# Fitting a nanobody to a TetR family regulator

A tyrosine sits on a helix of our target, a TetR family transcriptional regulator from Sebaldella, offering both a ring to pack against and a hydroxyl for hydrogen bonds. The rest of the site mixes hydrophobic and charged residues. The binder is a 126-residue nanobody, numbered sequentially rather than by an antibody scheme. Every structure and outcome here is computed, not measured.

Target: MSSKDKIIKATLHLAAILGIKGTTTKKIAESAEVNETTIFKNFKCKDTLVHEALQAETDKIKDEIDCFFSGTIKTNKELIHKTSEFIMEIYDKYEDYMMVTIKEMGSKELESVKPNIQDYLTESVEKKLDSFLTPKMTHKDSEAISYIMNSVILFLAADKVKNNIYGHPKKDEVEIDYLADVLERLLIIDER

Starting nanobody: QVQLQESGGGLVAAGGSLRLSCAASGNRFSFGNMGWYRQAPGKERELVASIIVFGLAAYADSVKGRFTISRDNAKNTVYLAMASLKPEDTAVYYCAASRGFFFLPGGPFYGNFSYWGQGTQVTVSS

Structure prediction before any mutation:
Amino acid sequence: MSSKDKIIKATLHLAAILGIKGTTTKKIAESAEVNETTIFKNFKCKDTLVHEALQAETDKIKDEIDCFFSGTIKTNKELIHKTSEFIMEIYDKYEDYMMVTIKEMGSKELESVKPNIQDYLTESVEKKLDSFLTPKMTHKDSEAISYIMNSVILFLAADKVKNNIYGHPKKDEVEIDYLADVLERLLIIDER
Amino acid sequence: QVQLQESGGGLVAAGGSLRLSCAASGNRFSFGNMGWYRQAPGKERELVASIIVFGLAAYADSVKGRFTISRDNAKNTVYLAMASLKPEDTAVYYCAASRGFFFLPGGPFYGNFSYWGQGTQVTVSS
Repeated sequence: MSSKDKIIKATLHLAAILGIKGTTTKKIAESAEVNETTIFKNFKCKDTLVHEALQAETDKIKDEIDCFFSGTIKTNKELIHKTSEFIMEIYDKYEDYMMVTIKEMGSKELESVKPNIQDYLTESVEKKLDSFLTPKMTHKDSEAISYIMNSVILFLAADKVKNNIYGHPKKDEVEIDYLADVLERLLIIDER
Repeated sequence: QVQLQESGGGLVAAGGSLRLSCAASGNRFSFGNMGWYRQAPGKERELVASIIVFGLAAYADSVKGRFTISRDNAKNTVYLAMASLKPEDTAVYYCAASRGFFFLPGGPFYGNFSYWGQGTQVTVSS
């Protein structure tokens, strides 16, 4: 792992715990096991480092989203189940990043990072549902189903990340497979 | 390109009222969440209120009971009716929107907003 990669990882980890304001270049250098000079050599200042760290992780997550939706999902039932698992998996894999998006919601630092991953997921599900349109299902239905599905799954994923970072005792959660079954039945998704 | 344009800001006496509007253009989709942030001089930008596409609204504790958010989905417009204004409400008010929405556990507000307006100044004199 390069010094740049170590610095990015340390930045996101500390920001997940302390927030962006609490994450100093001194603390980043200590966590990444590099000199502060190395940080300034690679990134110039803290603001640039934070942006590049967030953007680099965003790009990785976007690539994984693109890869996931390029696969052969053929039915609305399959879409709900596979996407639910994928969202939970991504939130677990990128836990520090996801916690930063929670802590820093509405900040200028997040505003500058494109795309917004939650919006991108919502858009991706909507586009996939549109590929399954039938005479009984319109684009407005795809839009609404995507909003409902993503908001429920993202809530559960965000709650899990928050509990893990804050060290709260884990409780029994709604099982994702069961939730996906319920969402499928309630949304009356036509199988093709 | 999606653009958000605020209007309705200005100078008002303490105890007075203002109504902010934000019109969105260039979007070919409904916003899952729309809302208002504000930034006072020397302070960080903070969420004031948000409202999802289905009409559920959330408010910062500091404005509950005084501010009302509403939206007109057909016009792609969000409104903030501000009453009983205090000098502490003086700030630049920013319209914000996101394609999707979600609830955060333990939070009264949610949505990591992708689209932002340029802001409108609200000044409340004592």

Each candidate edits the working design, meaning the best binder so far.

## Around the target's Y147 and the binder's CDR3

The first candidate makes G32→F in CDR1, where glycine grazes the target's Y147. With this edit, the binder is predicted to underperform the working design. No reliable pose emerges, though a bulky ring may crowd this spot.

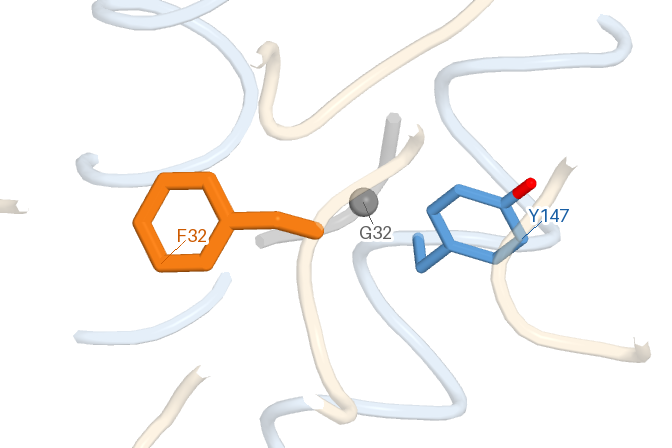
G32→F beside the target's Y147, with the old residue gray, the new one orange and the target blue. Only one of the repeated predictions is pictured each time, with dashes for its possible hydrogen bonds; some don't hold up in repeat predictions, and the text doesn't count them.

G100→N replaces a CDR3 glycine whose backbone hydrogen-bonds to the target's D119. The prediction is a regression from the working design. The new contacts are uncertain; perhaps the loop needs glycine's flexibility.

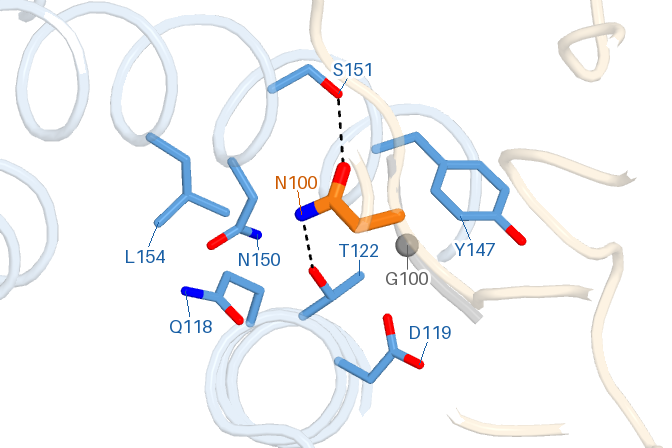
G100→N among target residues including D119, T122 and Y147.

S98→G and F102→N come together. The serine brushes the target's D119, while the phenylalanine packs against its Q118, S151 and L154. The pair sharply reduces predicted affinity. Lost hydrophobic packing is a plausible cause, but there is no dependable pose, and neither edit is isolated.

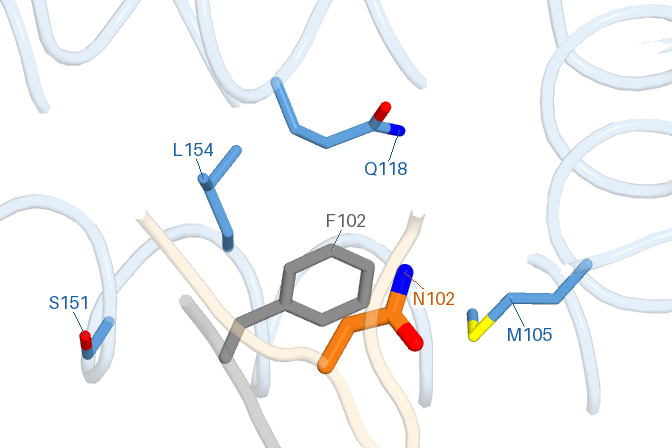
F102→N with the target's M105, Q118, S151 and L154.

F102→Y adds a hydroxyl to that same ring, alongside N112→V, at a backbone hydrogen bond to the target's N116. This binder is expected to engage far less tightly than the working design. Its placement is unresolved, and either a buried hydroxyl or a branched valine could be responsible.

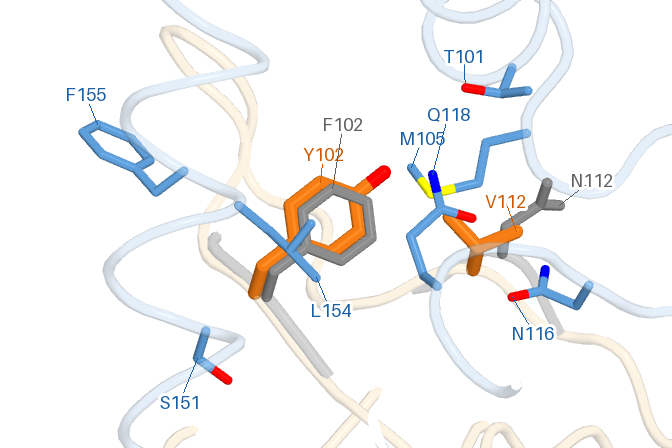
F102→Y and N112→V near the target's M105, N116 and L154.

F113→I changes a CDR3 ring that only skims the target's N116. With isoleucine in place, modelled binding is weaker than for the working design. No clear pose explains why, although the ring may support the loop's shape.

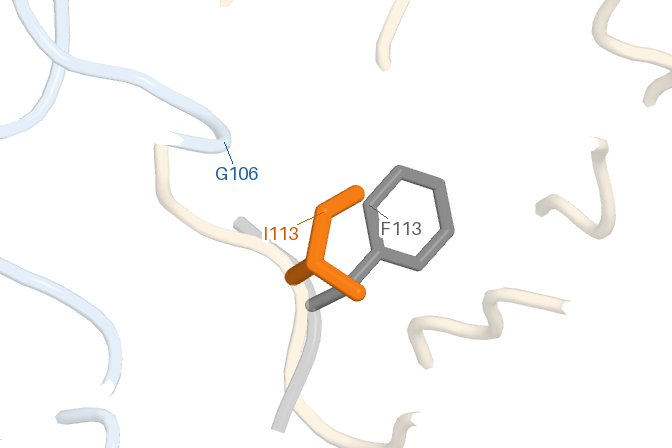
F113→I with the target's G106.

F101→Y alters a CDR3 ring resting against the target's Y147 and S151. The binder is predicted to underperform the working design. Its contacts are unsettled, but the added hydroxyl may lack room or a partner.

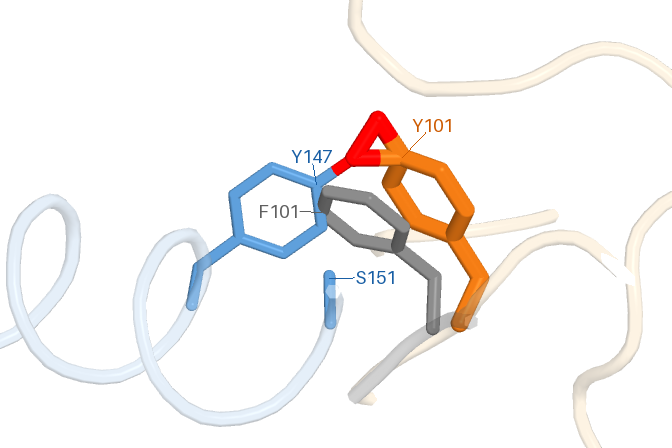
F101→Y beside the target's Y147 and S151.

## The acidic patch and its surroundings

Still on the starting sequence, V53→P changes a CDR2 valine lying against the target's Y147. With it comes R99→S, removing a CDR3 arginine that forms salt bridges with the target's E123 and E126 and a backbone hydrogen bond to D119. The computed result is an improvement, and both edits enter the working design.

The binder's S99 keeps the backbone bond and hydrogen-bonds to E123, while P53 only grazes Y147. The pose shifts: the binder's R28 now pairs with the target's E126, and its F29 meets K140, although its S30, Y37 and Q39 lose contacts. The new CDR1 interactions may outweigh those losses, but neither edit can take sole credit.

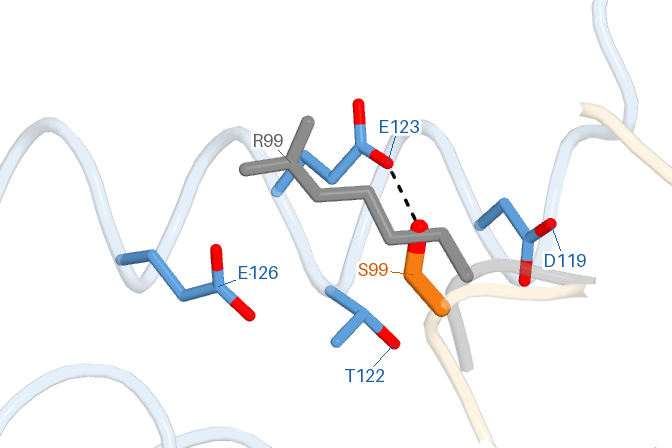
R99→S with the target's D119, T122, E123 and E126.

Y115→K replaces a CDR3 tyrosine that hydrogen-bonds to the target's E123. The edit greatly reduces predicted affinity and leaves no trustworthy pose. A positive charge near acidic residues apparently cannot replace the tyrosine's shape and hydroxyl.

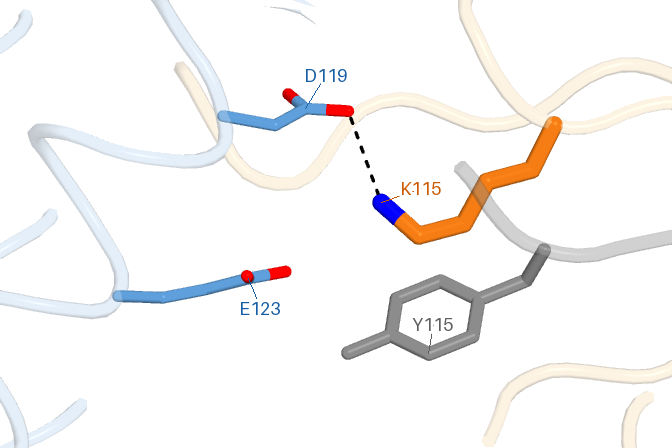
Y115→K near the target's D119 and E123.

S30→A alters a CDR1 serine that bonds to the target's E143 through both backbone and side chain. It is paired with F113→I, where the ring now brushes the target's K114 and N116. This binder is expected to engage far less tightly than the working design. With the pose uncertain, one guess is that losing the hydroxyl compounds the cost of losing the ring.

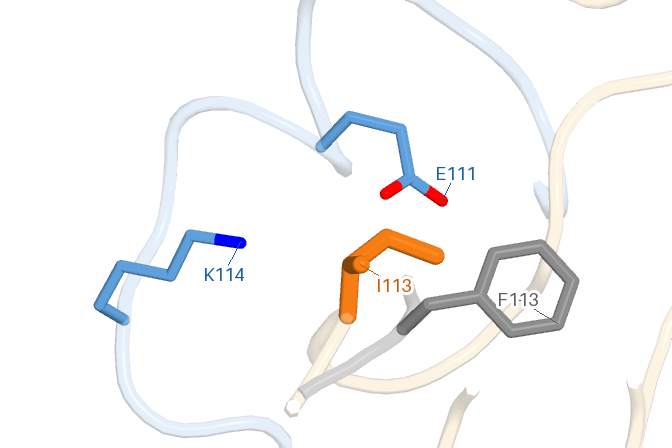
F113→I near the target's E111 and K114, overlaid on the earlier design's pose.

G32→N and P108→I change two light contacts, the glycine's with the target's Y147 and the CDR3 proline's with its I102 and M105. Modelled binding is much weaker than for the working design. No firm pose results; either edit could disturb a loop, since glycine and proline both strongly influence backbone shape.

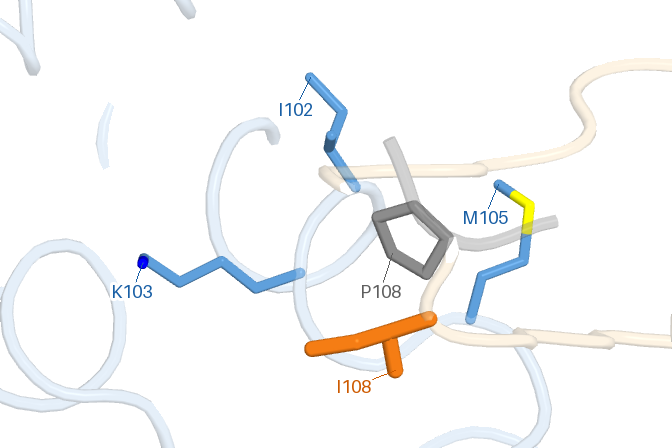
P108→I near the target's I102, K103 and M105, overlaid on the earlier design's pose.

S98→E lengthens the serine that lightly meets the target's D119. The binder is predicted to fall far short of the working design. Repulsion between the two acids is plausible, though no reliable structure confirms it.

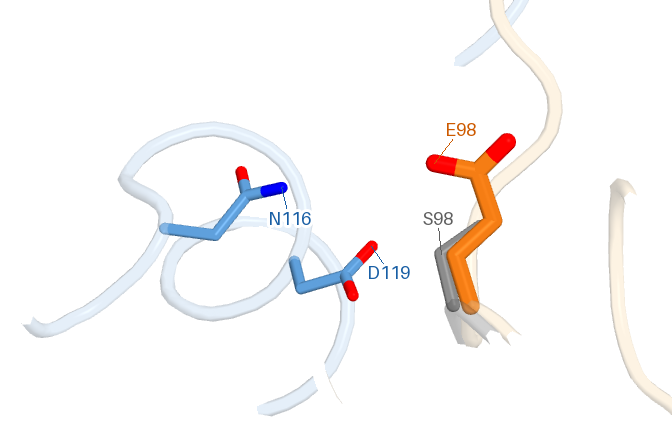
S98→E with the target's N116 and D119.

## The hydrophobic contacts

P53→S revisits the CDR2 position at the edge of the target's Y147. The prediction is a step back from the working design. Serine hydrogen-bonds to Y147, and the binder's F54 packs there too, but its F101 loses a backbone bond to the target's S151 and its F102 leaves M105. The local gain seems to come at CDR3's expense.

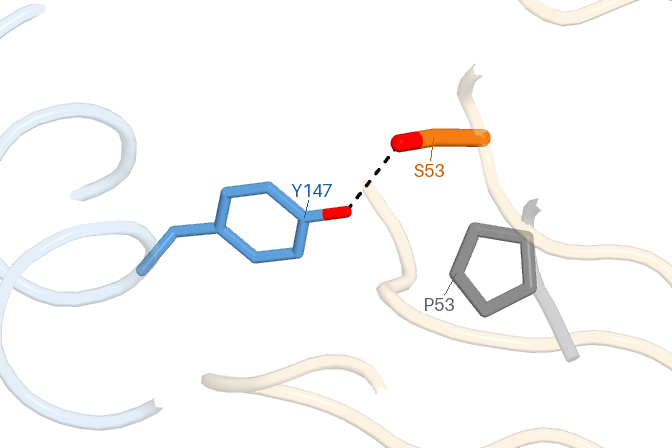
P53→S beside the target's Y147.

L104→V shortens a CDR3 leucine nestled against the target's I102, F155 and D159. The edit enhances predicted affinity and joins the working design. Valine packs against the target's I102 and K162, suggesting that a smaller hydrophobic group fits more comfortably.

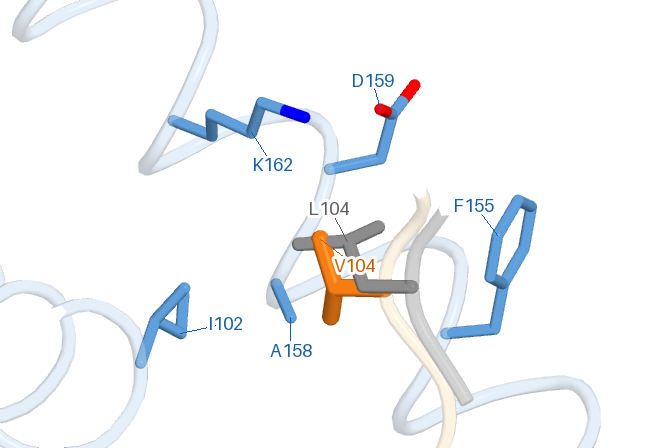
L104→V among target residues including I102, F155 and K162.

F31→M in CDR1 and F109→L in CDR3 remove rings that scarcely reach the target's Y147 and M105, respectively. This binder is expected to engage far less tightly than the working design. Both replacements remain peripheral, but the binder's F29 moves from the target's K140 to A144, and its S30 loses the backbone bond to E143. One or both rings may brace the loops.

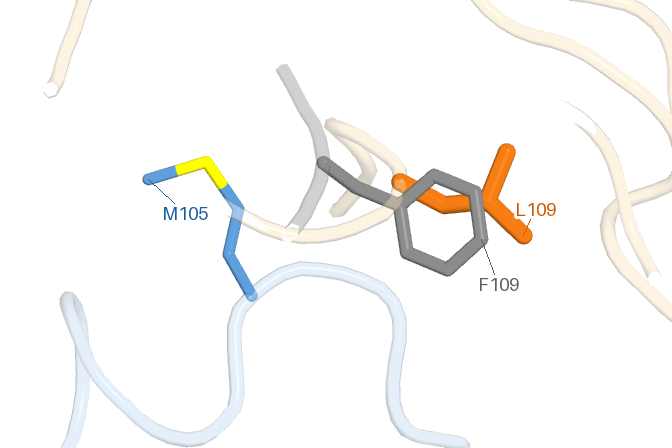
F109→L beside the target's M105.

## The base of CDR3

F113→N puts a small polar amide where the ring grazes the target's N116. Computed binding is much weaker than for the working design. The pose is unresolved, but the result again suggests a structural role for the ring.

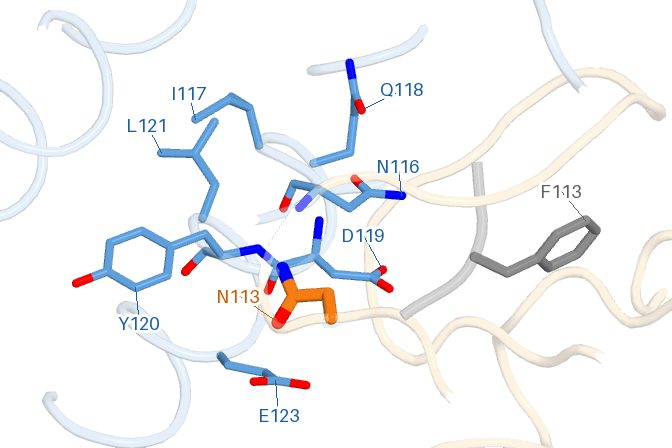
F113→N near the target's N116, Q118 and D119, overlaid on the earlier design's pose.

F113→Y modifies that same ring, while S114→G removes a serine that packs against and hydrogen-bonds to the target's D119. With both in place, the binder is predicted to outperform the working design, and both are kept.

The binder's Y113 lightly meets the target's N116 and D119, and its G114 bonds to D119 through the backbone. The binder's S99 and G100 each lose a bond to D119, while framework residues Q39, E44 and R45 gain polar contacts with the target's K108, K21 and G106, respectively. The pair may let the framework settle better, though their contributions cannot be separated.

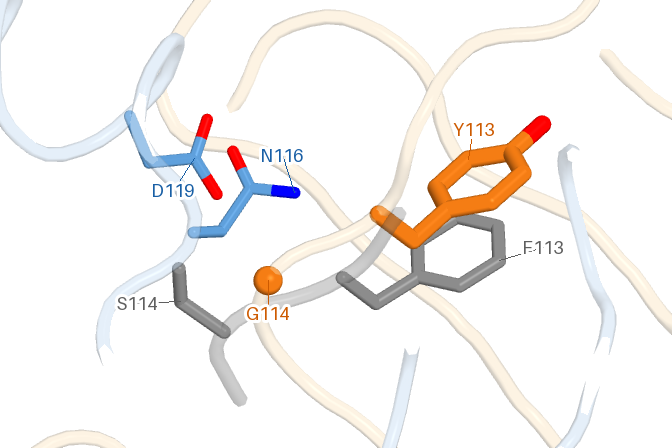
F113→Y and S114→G with the target's N116 and D119.

## The whole interface

The best design carries V53→P, R99→S, L104→V, F113→Y and S114→G. It is predicted to bind far better than the start, with moderate confidence in its interface.

Final nanobody: QVQLQESGGGLVAAGGSLRLSCAASGNRFSFGNMGWYRQAPGKERELVASIIPFGLAAYADSVKGRFTISRDNAKNTVYLAMASLKPEDTAVYYCAASSGFFFVPGGPFYGNYGYWGQGTQVTVSS

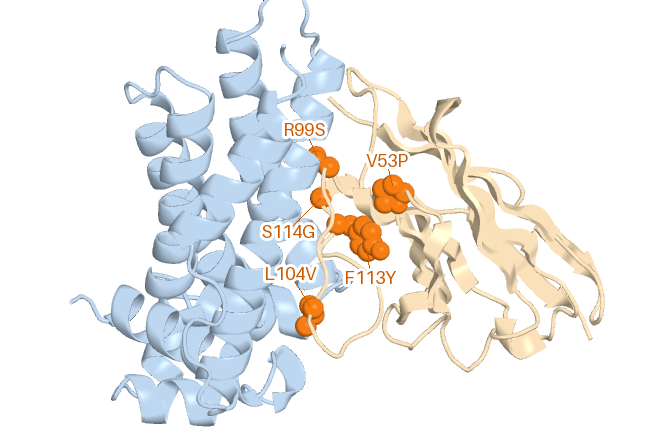
The final complex, with the target pale blue, the binder pale orange and side chains that differ from the start as orange spheres.

The predictions favor a hydrophobic CDR3 center: binder F101 against the target's Y147, F102 against M105 and L154, F103 and P105 against F155, and a compact V104 against I102. Around it, they favor hydrogen bonds from the binder's S99, G114 and Y115 to the target's acidic D119 and E123. On one flank, binder R28 and S30 suit the target's E126 and E143; on the other, framework E44 and R45 complement the target's K21 and E111.

They also favor keeping proline at binder position 53 and an aromatic ring at 113, although that ring makes little direct contact. They argue against enlarging the binder's G32 or G100, adding a hydroxyl to F101, placing an acid at 98, or trading Y115 for lysine.